Biochemist: The target is an RRM domain-containing protein from Desulfuromonadia, with this sequence: MGVEIYVGHISGTVTEDEVRRLFSVVGTVASVHLVIDPGSGEFRGCGYVRMSTEEEAREAVGLLDGAMLGDRLIVVKAGQPKNGKKAGSFGGKSNGRGGAPRADAAGAGRSGAHKPPRKGR

The starting minibinder is: SNFEEEERRRLRREMEEIFDMAFEMMEYFMELLEQGDGDATREEPERIFNEMKREIFDFASKLDSEEDKKYFRRKLKKFNRMINEWRRLAQ

The two are predicted to dock like this:
Amino acid sequence: MGVEIYVGHISGTVTEDEVRRLFSVVGTVASVHLVIDPGSGEFRGCGYVRMSTEEEAREAVGLLDGAMLGDRLIVVKAGQPKNGKKAGSFGGKSNGRGGAPRADAAGAGRSGAHKPPRKGR
Amino acid sequence: SNFEEEERRRLRREMEEIFDMAFEMMEYFMELLEQGDGDATREEPERIFNEMKREIFDFASKLDSEEDKKYFRRKLKKFNRMINEWRRLAQ
């Protein structure tokens, strides 16, 4: 299982391929996920990169924090290695709350029991 | 294939020149700080750092060999360390 890295301050003109290419200089990139605001459908300027090893992830944080990508200096921070920590705590939960399951909640629990924290931010 | 090897050597040489120029620039900024009279405002060096970073990272996208990527990472680490030291001294 790779280690996840938070990347912020990503210009809206930057593509996933460009993020992948940048991080590929450090090591093997297992995945890239750019965060889309589920309400507006717009890119939130941040994302997550997963490197194949912990060493590569630490090196990426050290080497690429403050790197130039497009016309912006990005922020690169170590993510949390486990659920329940800060890793993805905001982005992932916001996505899950609003959009994914379109709740064909049979008698469910639209009462919000299944929803993550408010994305009505 | 000889053309590909010559191009890779040329690419490597260009990469070496970019880092050499970056290190010389960093040494120059460090000397200005030590003299105390440089009046180098932090905005001008920071802008030049960003210009060098743009060239460095544009160049990185052209690297295909693991040997060149390893060299690049090593030099980038040194460059980042020099910038951080400059910032620490320029406070």
């Amino acid at each position: 299982m790779g280690v996840e890295i938070y990347v912020g301050h990503i210009s809206g003109t930057v593509t996933e391929d460009e993020v992948r290419r940048l991080f590929s200089v450090v090591g093997t990139v297992a995945s890239v996920h750019l965060v889309i605001d589920p309400g507006s459908g717009e890119f939130r300027g941040c994302g997550y990169v997963r490197m194949s090893t912990e060493e590569e992830a630490r090196e990426a944080v050290g080497l690429l924090d403050g790197a130039m990508l497009g016309d912006r200096l990005i922020v690169v921070k170590a993510g949390q290695p486990k659920n329940g920590k800060k890793a993805g705590s905001f982005g992932g939960k916001s996505n899950g709350r609003g959009g994914a399951p379109r709740a064909d909640a049979a008698g469910a629990g639209r009462s919000g029991a299944h929803k993550p924290p408010r994305k009505g931010r | 294939s000889n053309f590909e090897e010559e191009e890779r050597r040329r690419l490597r040489r260009e990469m070496e020149e970019i880092f050499d120029m970056a290190f010389e620039m960093m040494e120059y900024f460090m000397e200005l700080l030590e003299q105390g009279d440089g009046d180098a405002t932090r905005e001008e060096p920071e802008r030049i750092f960003n210009e060098m970073k743009r060239e460095i990272f544009d160049f990185a996208s052209k690297l295909d060999s693991e040997e060149d990527k390893k060299y690049f990472r090593r030099k980038l680490k040194k460059f980042n360390r020099m910038i951080n030291e400059w910032r620490r001294l320029a406070q």

Structural biologist: All the structures and binding outcomes here are computed predictions, not measurements.

Biochemist: The first trial makes the binder substitutions L33->W and F57->Y. L33, on helix 1, has no steady target contact, while F57, on helix 2, rests against the target's L22, L64, A67 and M68. Is binding better or worse?

Structural biologist: Far better, by prediction, so this becomes the running best. In a shifted pose, Y57 keeps those partners except L64, and binder K53 gains the target's M68. W33 makes no lasting contact, so tyrosine seems the likelier cause, though neither substitution is isolated.

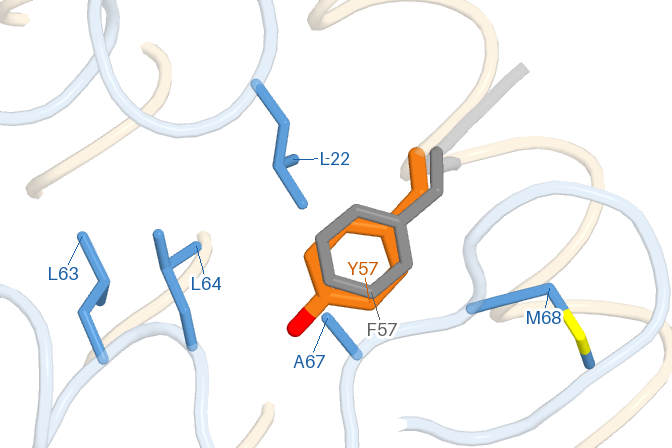
F57->Y near target L22, A67 and M68, with the old side chain gray, the new one orange and target residues blue. Each close-up shows one of several predicted models, with close polar atoms joined by dashes; only those that persist from model to model count as bonds in the text.

Biochemist: Next come N50->Q on helix 2 and R73->K on helix 3. N50 grazes target M68 and L73; R73 lies against target V25, V26 and L63 and hydrogen-bonds to V25's backbone. Is affinity expected to increase?

Structural biologist: No, a large decrease is expected. Q50 loses contact. K73 hydrogen-bonds to the target's V26 backbone and pairs with E59 but leaves V25 and L63, and binder K53 loses its hold. Lysine may lack arginine's reach and broad, flat tip.

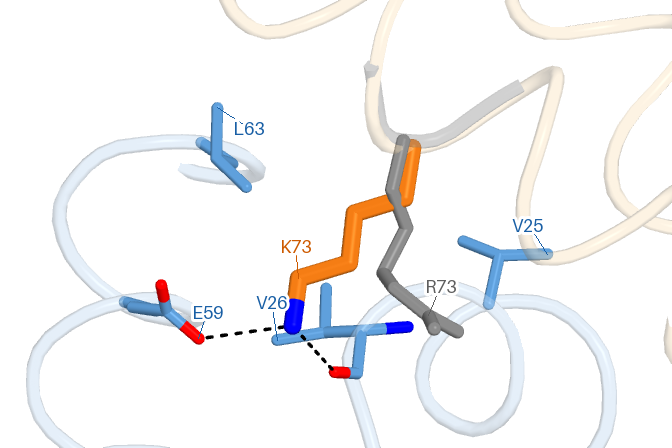
R73->K beside target V25, V26, E59 and L63.

Biochemist: Are E5->A on helix 1 and A40->E in a loop neutral? Neither original residue holds the target.

Structural biologist: Yes, about neutral in the prediction, and they aren't kept. Binder K77 slips off target L63, but neither new residue engages the target, which probably explains the indifference.

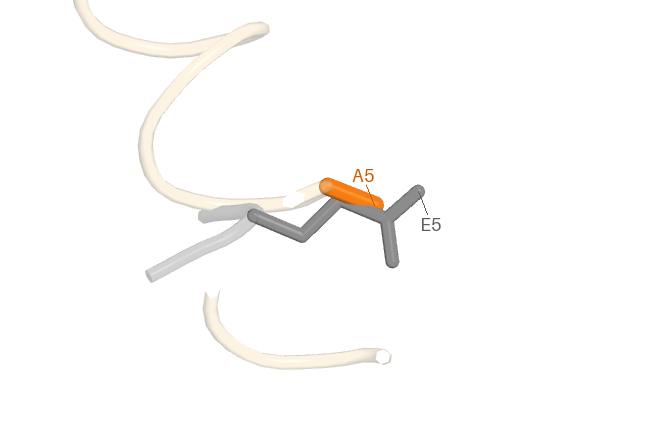
E5->A, with no target residue near enough to draw.

Biochemist: Now F72->I accompanies R73->K. F72, on helix 3, touches target V25, as R73 does. Gain or loss?

Structural biologist: A large predicted loss. No reliable pose emerges, so I can't describe new contacts. Trimming both side chains may leave that valine poorly covered.

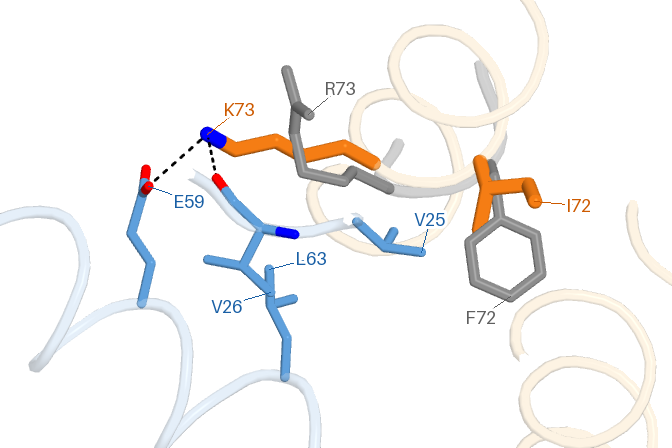
F72->I and R73->K with target V25, V26, E59 and L63.

Biochemist: What do E24->G on helix 1 and K70->R on helix 3 do to affinity? Neither position has a steady target partner.

Structural biologist: They sharply lower the computed affinity. The pose shifts, yet neither gains a partner, so contacts don't explain it. Glycine's flexibility might weaken helix 1.

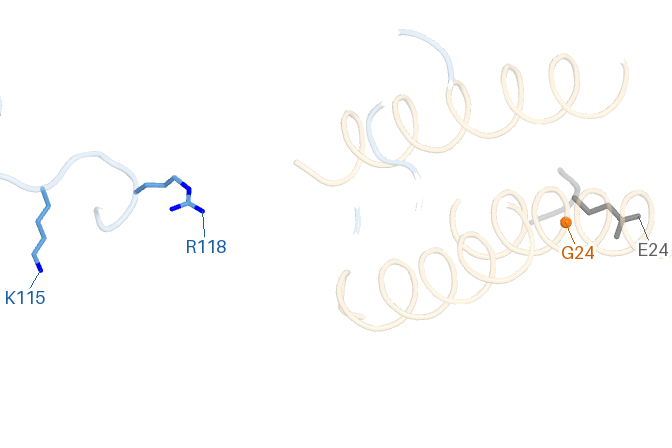
E24->G with target K115 and R118.

Biochemist: Take Y28->E and K53->I. Y28, on helix 1, is outside the interface; K53, on helix 2, hydrogen-bonds to the target's G66 backbone and leans on M68. Better or worse than the running best?

Structural biologist: Far worse, as modelled. I53 only brushes target M68 and L73, and binder R54 loses a salt bridge to target D71. Isoleucine's side chain cannot donate that hydrogen bond, a plausible cost, though losing Y28 could also matter.

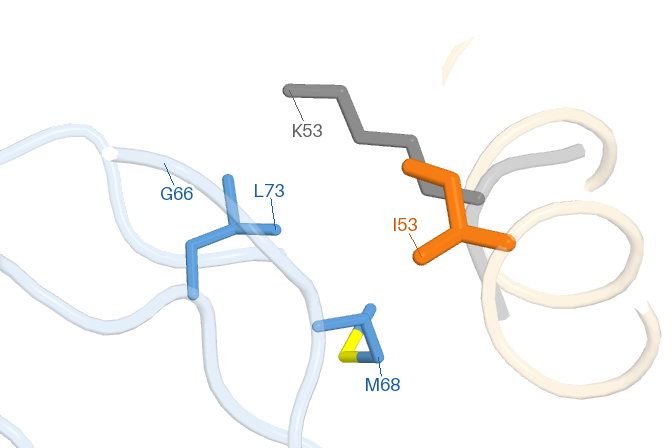
K53->I near target G66, M68 and L73.

Biochemist: Should D20->G and S61->L increase affinity? D20, on helix 1, makes no steady contact, and S61, on helix 2, just grazes target R21.

Structural biologist: Yes, an increase is expected, and both join the running best. L61 nestles among target E18, R21, L22 and L69, its backbone hydrogen-bonding to R21, while binder K69 settles against target S24. G20 stays uninvolved. Leucine plausibly fills a partly hydrophobic patch that serine can't, though the two substitutions aren't separated.

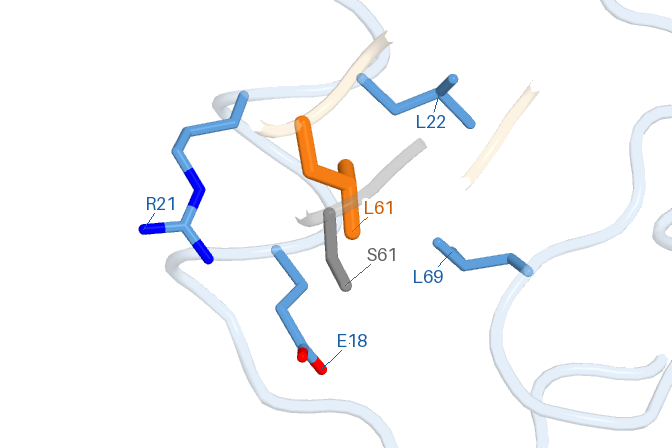
S61->L with target E18, R21, L22 and L69.

Biochemist: Is Y57->F with K69->E neutral? Y57 touches target L22, A67 and M68; K69, on helix 3, lies along target S24 and V25 and hydrogen-bonds to S24.

Structural biologist: No, it's predicted to be very detrimental, with no trustworthy pose. Undoing the tyrosine may contribute, and glutamate may be unable to replace lysine at target S24.

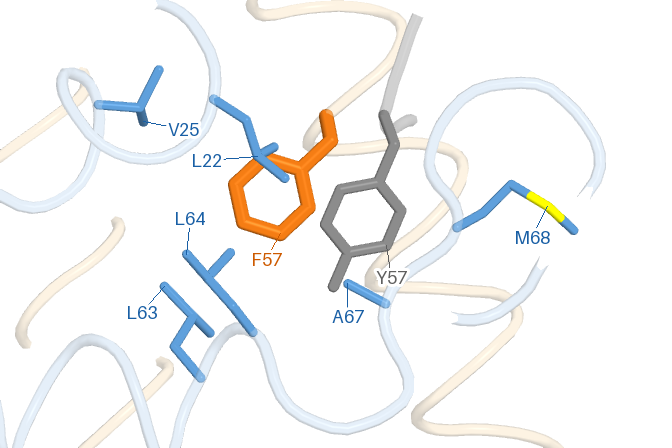
Y57->F near target L22, A67 and M68.

Biochemist: R42->D and K62->E reverse two helix 2 charges that have no steady target partners. A gain or a loss?

Structural biologist: Seemingly a wash in predicted binding, so the running best stands. D42 remains uninvolved and E62 merely skims target R21, apparently too lightly to matter.

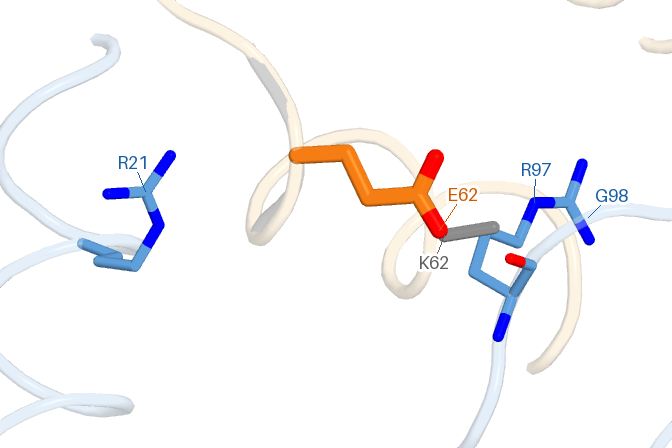
K62->E with target R21, R97 and G98.

Biochemist: What do K53->Y and Y57->L do to affinity? K53 holds the target's G66 backbone and M68, and Y57 covers target L22, A67 and M68.

Structural biologist: They greatly lower predicted affinity. The binder adopts a different pose, with Y53 on target A67 and M68 but no bond to G66, and L57 touching only target L22. Losing both the lysine's amine and the ring at 57 may unseat helix 2.

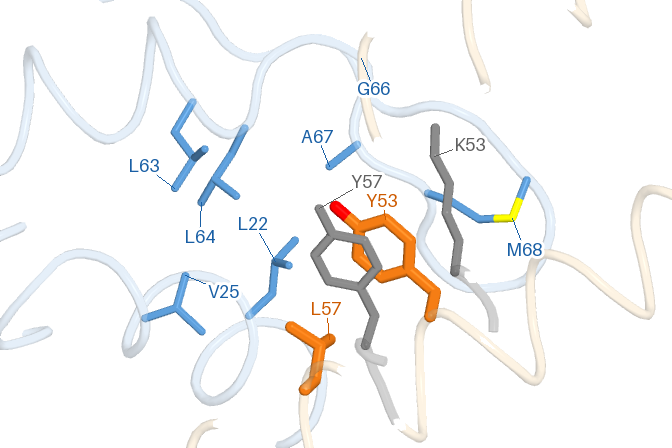
Y57->L and K53->Y with target L22, G66, A67 and M68.

Biochemist: Consider L63->Y and R73->Q. The binder's own L63, in a loop, brushes target V25. In the running best, R73 has its earlier contacts plus a salt bridge to target E59. Is binding better or worse?

Structural biologist: Far worse by computation. Y63 makes no steady contact. Q73 still touches target V25 and V26 but bonds to S24's backbone, giving up E59 and the target's L63. Binder K53 also moves from target G66 and M68 to L63. A shorter, uncharged side chain at 73 probably can't span this patch.

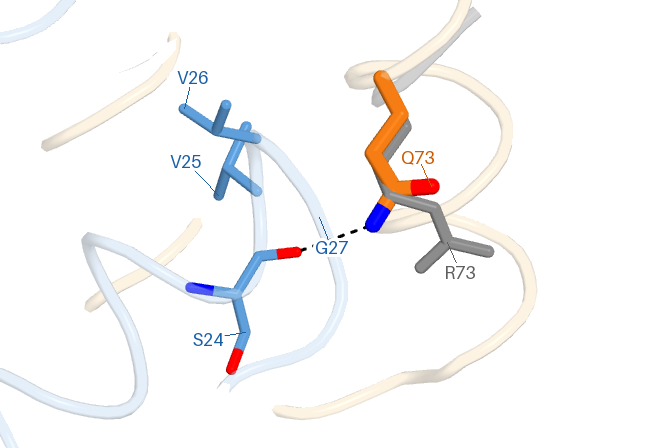
R73->Q beside target S24, V25 and V26.

Biochemist: K53->M and L61->P alter the lysine on target G66 and M68 and the leucine among target E18, R21, L22 and L69. Is higher affinity expected?

Structural biologist: No, a steep drop is expected, without a dependable pose. Proline probably distorts helix 2, and methionine lacks lysine's hydrogen-bonding amine; either could be responsible.

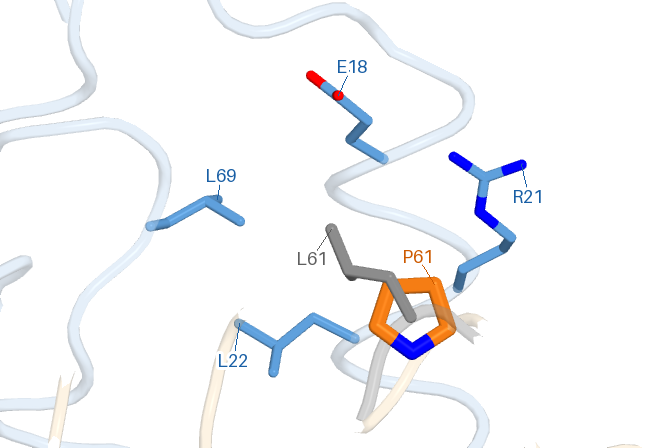
L61->P, laid onto the earlier design's pose, with target E18, R21, L22 and L69.

Biochemist: Is E51->S with K69->N a neutral change? E51, on helix 2, has no lasting partner, while K69 hydrogen-bonds to target S24 and rests on S24 and V25.

Structural biologist: No, it's modelled as detrimental. S51 stays uninvolved. N69 keeps target V25 and bonds to S24's backbone but no longer lies against that serine, and binder N50 leaves target M68. Asparagine may be too short to cover the same surface.

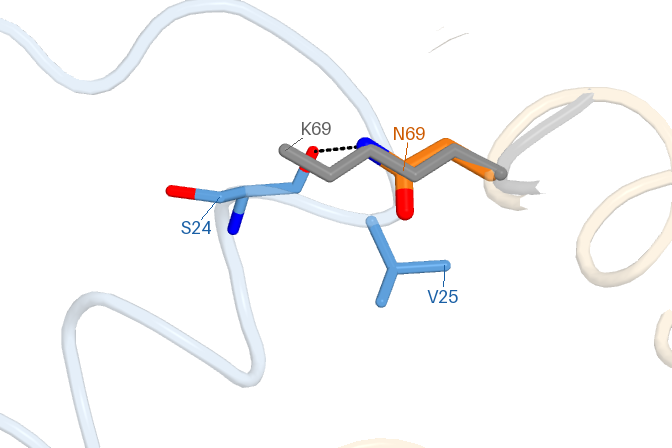
K69->N beside target S24 and V25.

Biochemist: Next are Y57->I, at the ring over target L22, A67 and M68, and N80->D. N80, on helix 3, hydrogen-bonds to the target's L63 backbone. Gain or loss, in your view?

Structural biologist: Seemingly a heavy loss in predicted binding. I57 touches target L64 and A67 but not L22 or M68, D80 meets target L63 without the hydrogen bond, and binder N50 and K53 lose their partners. Aspartate lacks asparagine's donor group, and isoleucine probably covers less than a ring; both could contribute.

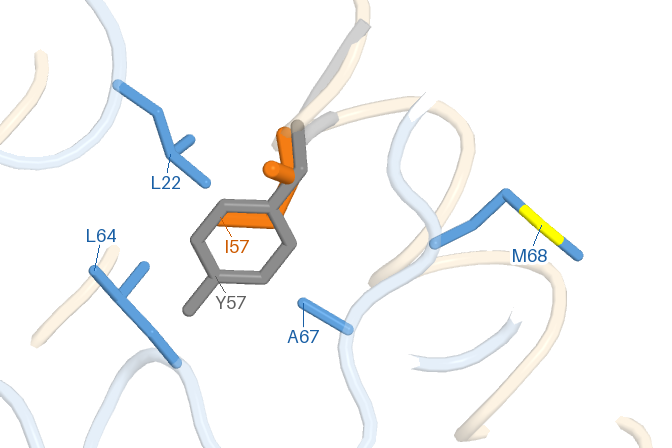
Y57->I near target L22, L64, A67 and M68.

Biochemist: What happens to affinity with R47->K and L61->K? R47, on helix 2, has no steady contact; L61 sits among target E18, R21, L22 and L69.

Structural biologist: Computed affinity falls. K47 stays out of the interface. K61 keeps target E18, R21 and L22 and adds a salt bridge to E18, but loses L69 and the backbone bond to R21. Binder K53 also leaves target M68. The new charge pair apparently doesn't repay the loss of leucine's hydrophobic fit.

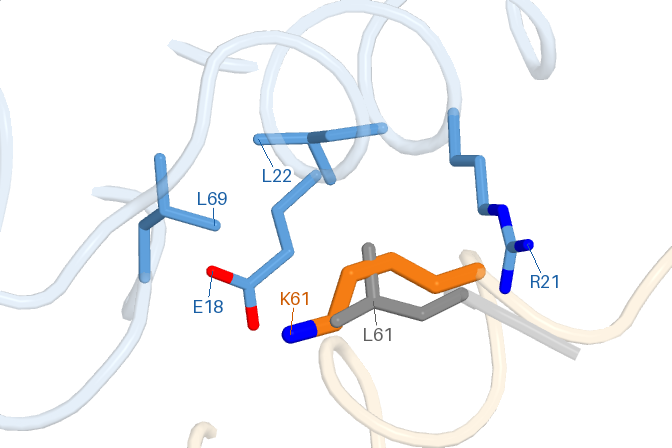
L61->K with target E18, R21, L22 and L69.

Biochemist: F3->A on helix 1 comes with R47->E, and neither old residue grips the target. Better or worse than the running best?

Structural biologist: Neither; predicted binding looks about equal, and they aren't carried forward. The pose shifts, but both positions remain without partners, which likely explains their tolerance.

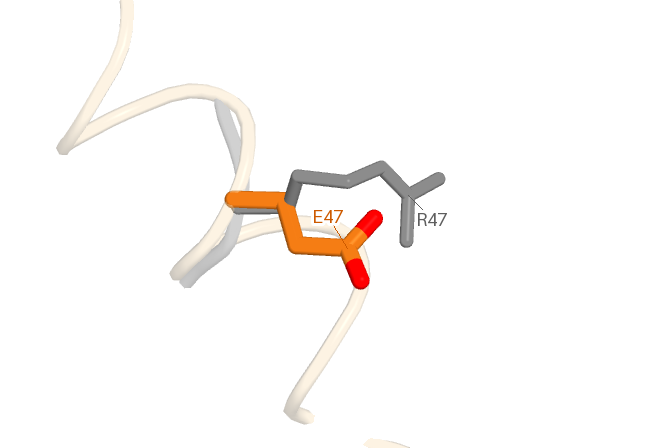
R47->E, with no target residue close enough to show.

Biochemist: Would L63->Q with R73->K be expected to raise affinity? Binder L63 skims target V25, and R73 spans target V25, V26, E59 and L63.

Structural biologist: No, a large decrease is expected. Q63 only grazes target R21. K73 retains target V26, E59 and L63 but loses V25, bonding to V26's backbone instead, and binder N50 and K53 come off target M68. Every trial with lysine here fares badly, which suggests charge alone is insufficient, although it is never tried by itself.

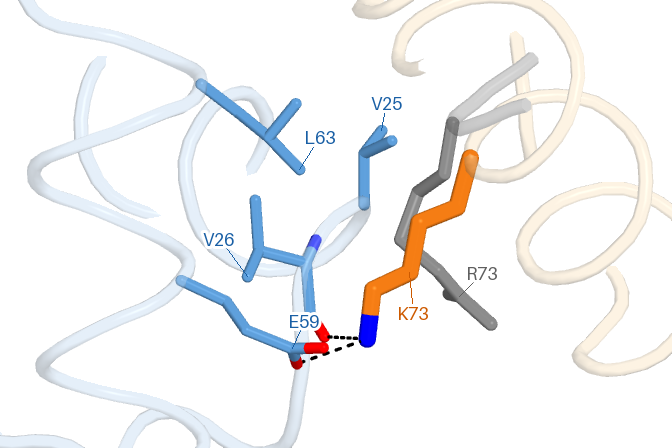
R73->K with target V25, V26, E59 and L63.

Biochemist: Are R54->M and R73->F neutral together? R54, on helix 2, leans on target M68, and R73 has those same partners, including the V25 backbone bond and the E59 salt bridge.

Structural biologist: No, they're strongly detrimental in the prediction. M54 keeps target M68, and F73 covers target V25, V26 and L63, but both polar links vanish. Binder N50 and K53 disengage, while new contacts appear elsewhere, such as binder A60 on target L22. Position 73 seems to need arginine's polar tip as well as its bulk.

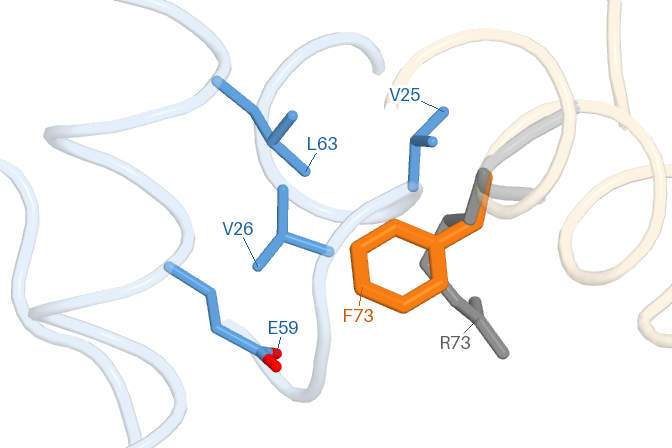
R73->F beside target V25, V26, E59 and L63.

Biochemist: Which design is best overall?

Structural biologist: The one carrying D20->G, L33->W, F57->Y and S61->L. It is predicted to bind far better than the start, with a confidently modelled interface. Its sequence is: SNFEEEERRRLRREMEEIFGMAFEMMEYFMELWEQGDGDATREEPERIFNEMKREIYDFALKLDSEEDKKYFRRKLKKFNRMINEWRRLAQ

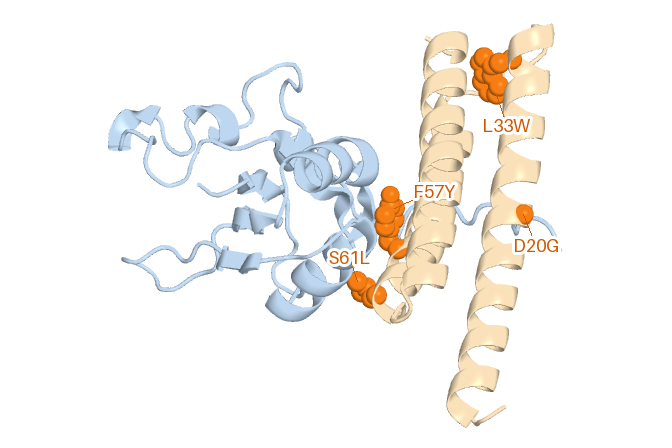
The final complex, with the target pale blue, the binder pale orange and side chains that differ from the start as orange spheres.

Biochemist: So what does this target want from a binder?

Structural biologist: The predictions favor two helices covering its hydrophobic surface, secured by hydrogen bonds to its backbone. On helix 2, that means tyrosine at 57 over target L22, A67 and M68, leucine at 61 reaching target L22 and L69, and lysine at 53 bonding to target G66. Binder N50 and R54 help cover target M68.

On helix 3, they favor arginine at 73, which combines packing, a bond to target V25 and a salt bridge to target E59. Around it, lysine at 69 meets target S24, phenylalanine at 72 covers target V25, and binder L76, K77 and N80 gather on target L63, the asparagine supplying a hydrogen bond.

They disfavor replacing R73 or K53, aliphatic residues at 57, proline or lysine at 61, and shorter or acidic residues at 69, with aspartate at 80 also suspect. Because substitutions come in pairs, each of these preferences is an inference. Binder positions 3, 5, 40, 42, 47 and 62 look tolerant, but the trial with E24->G and K70->R shows that positions without steady contacts can still matter to predicted binding.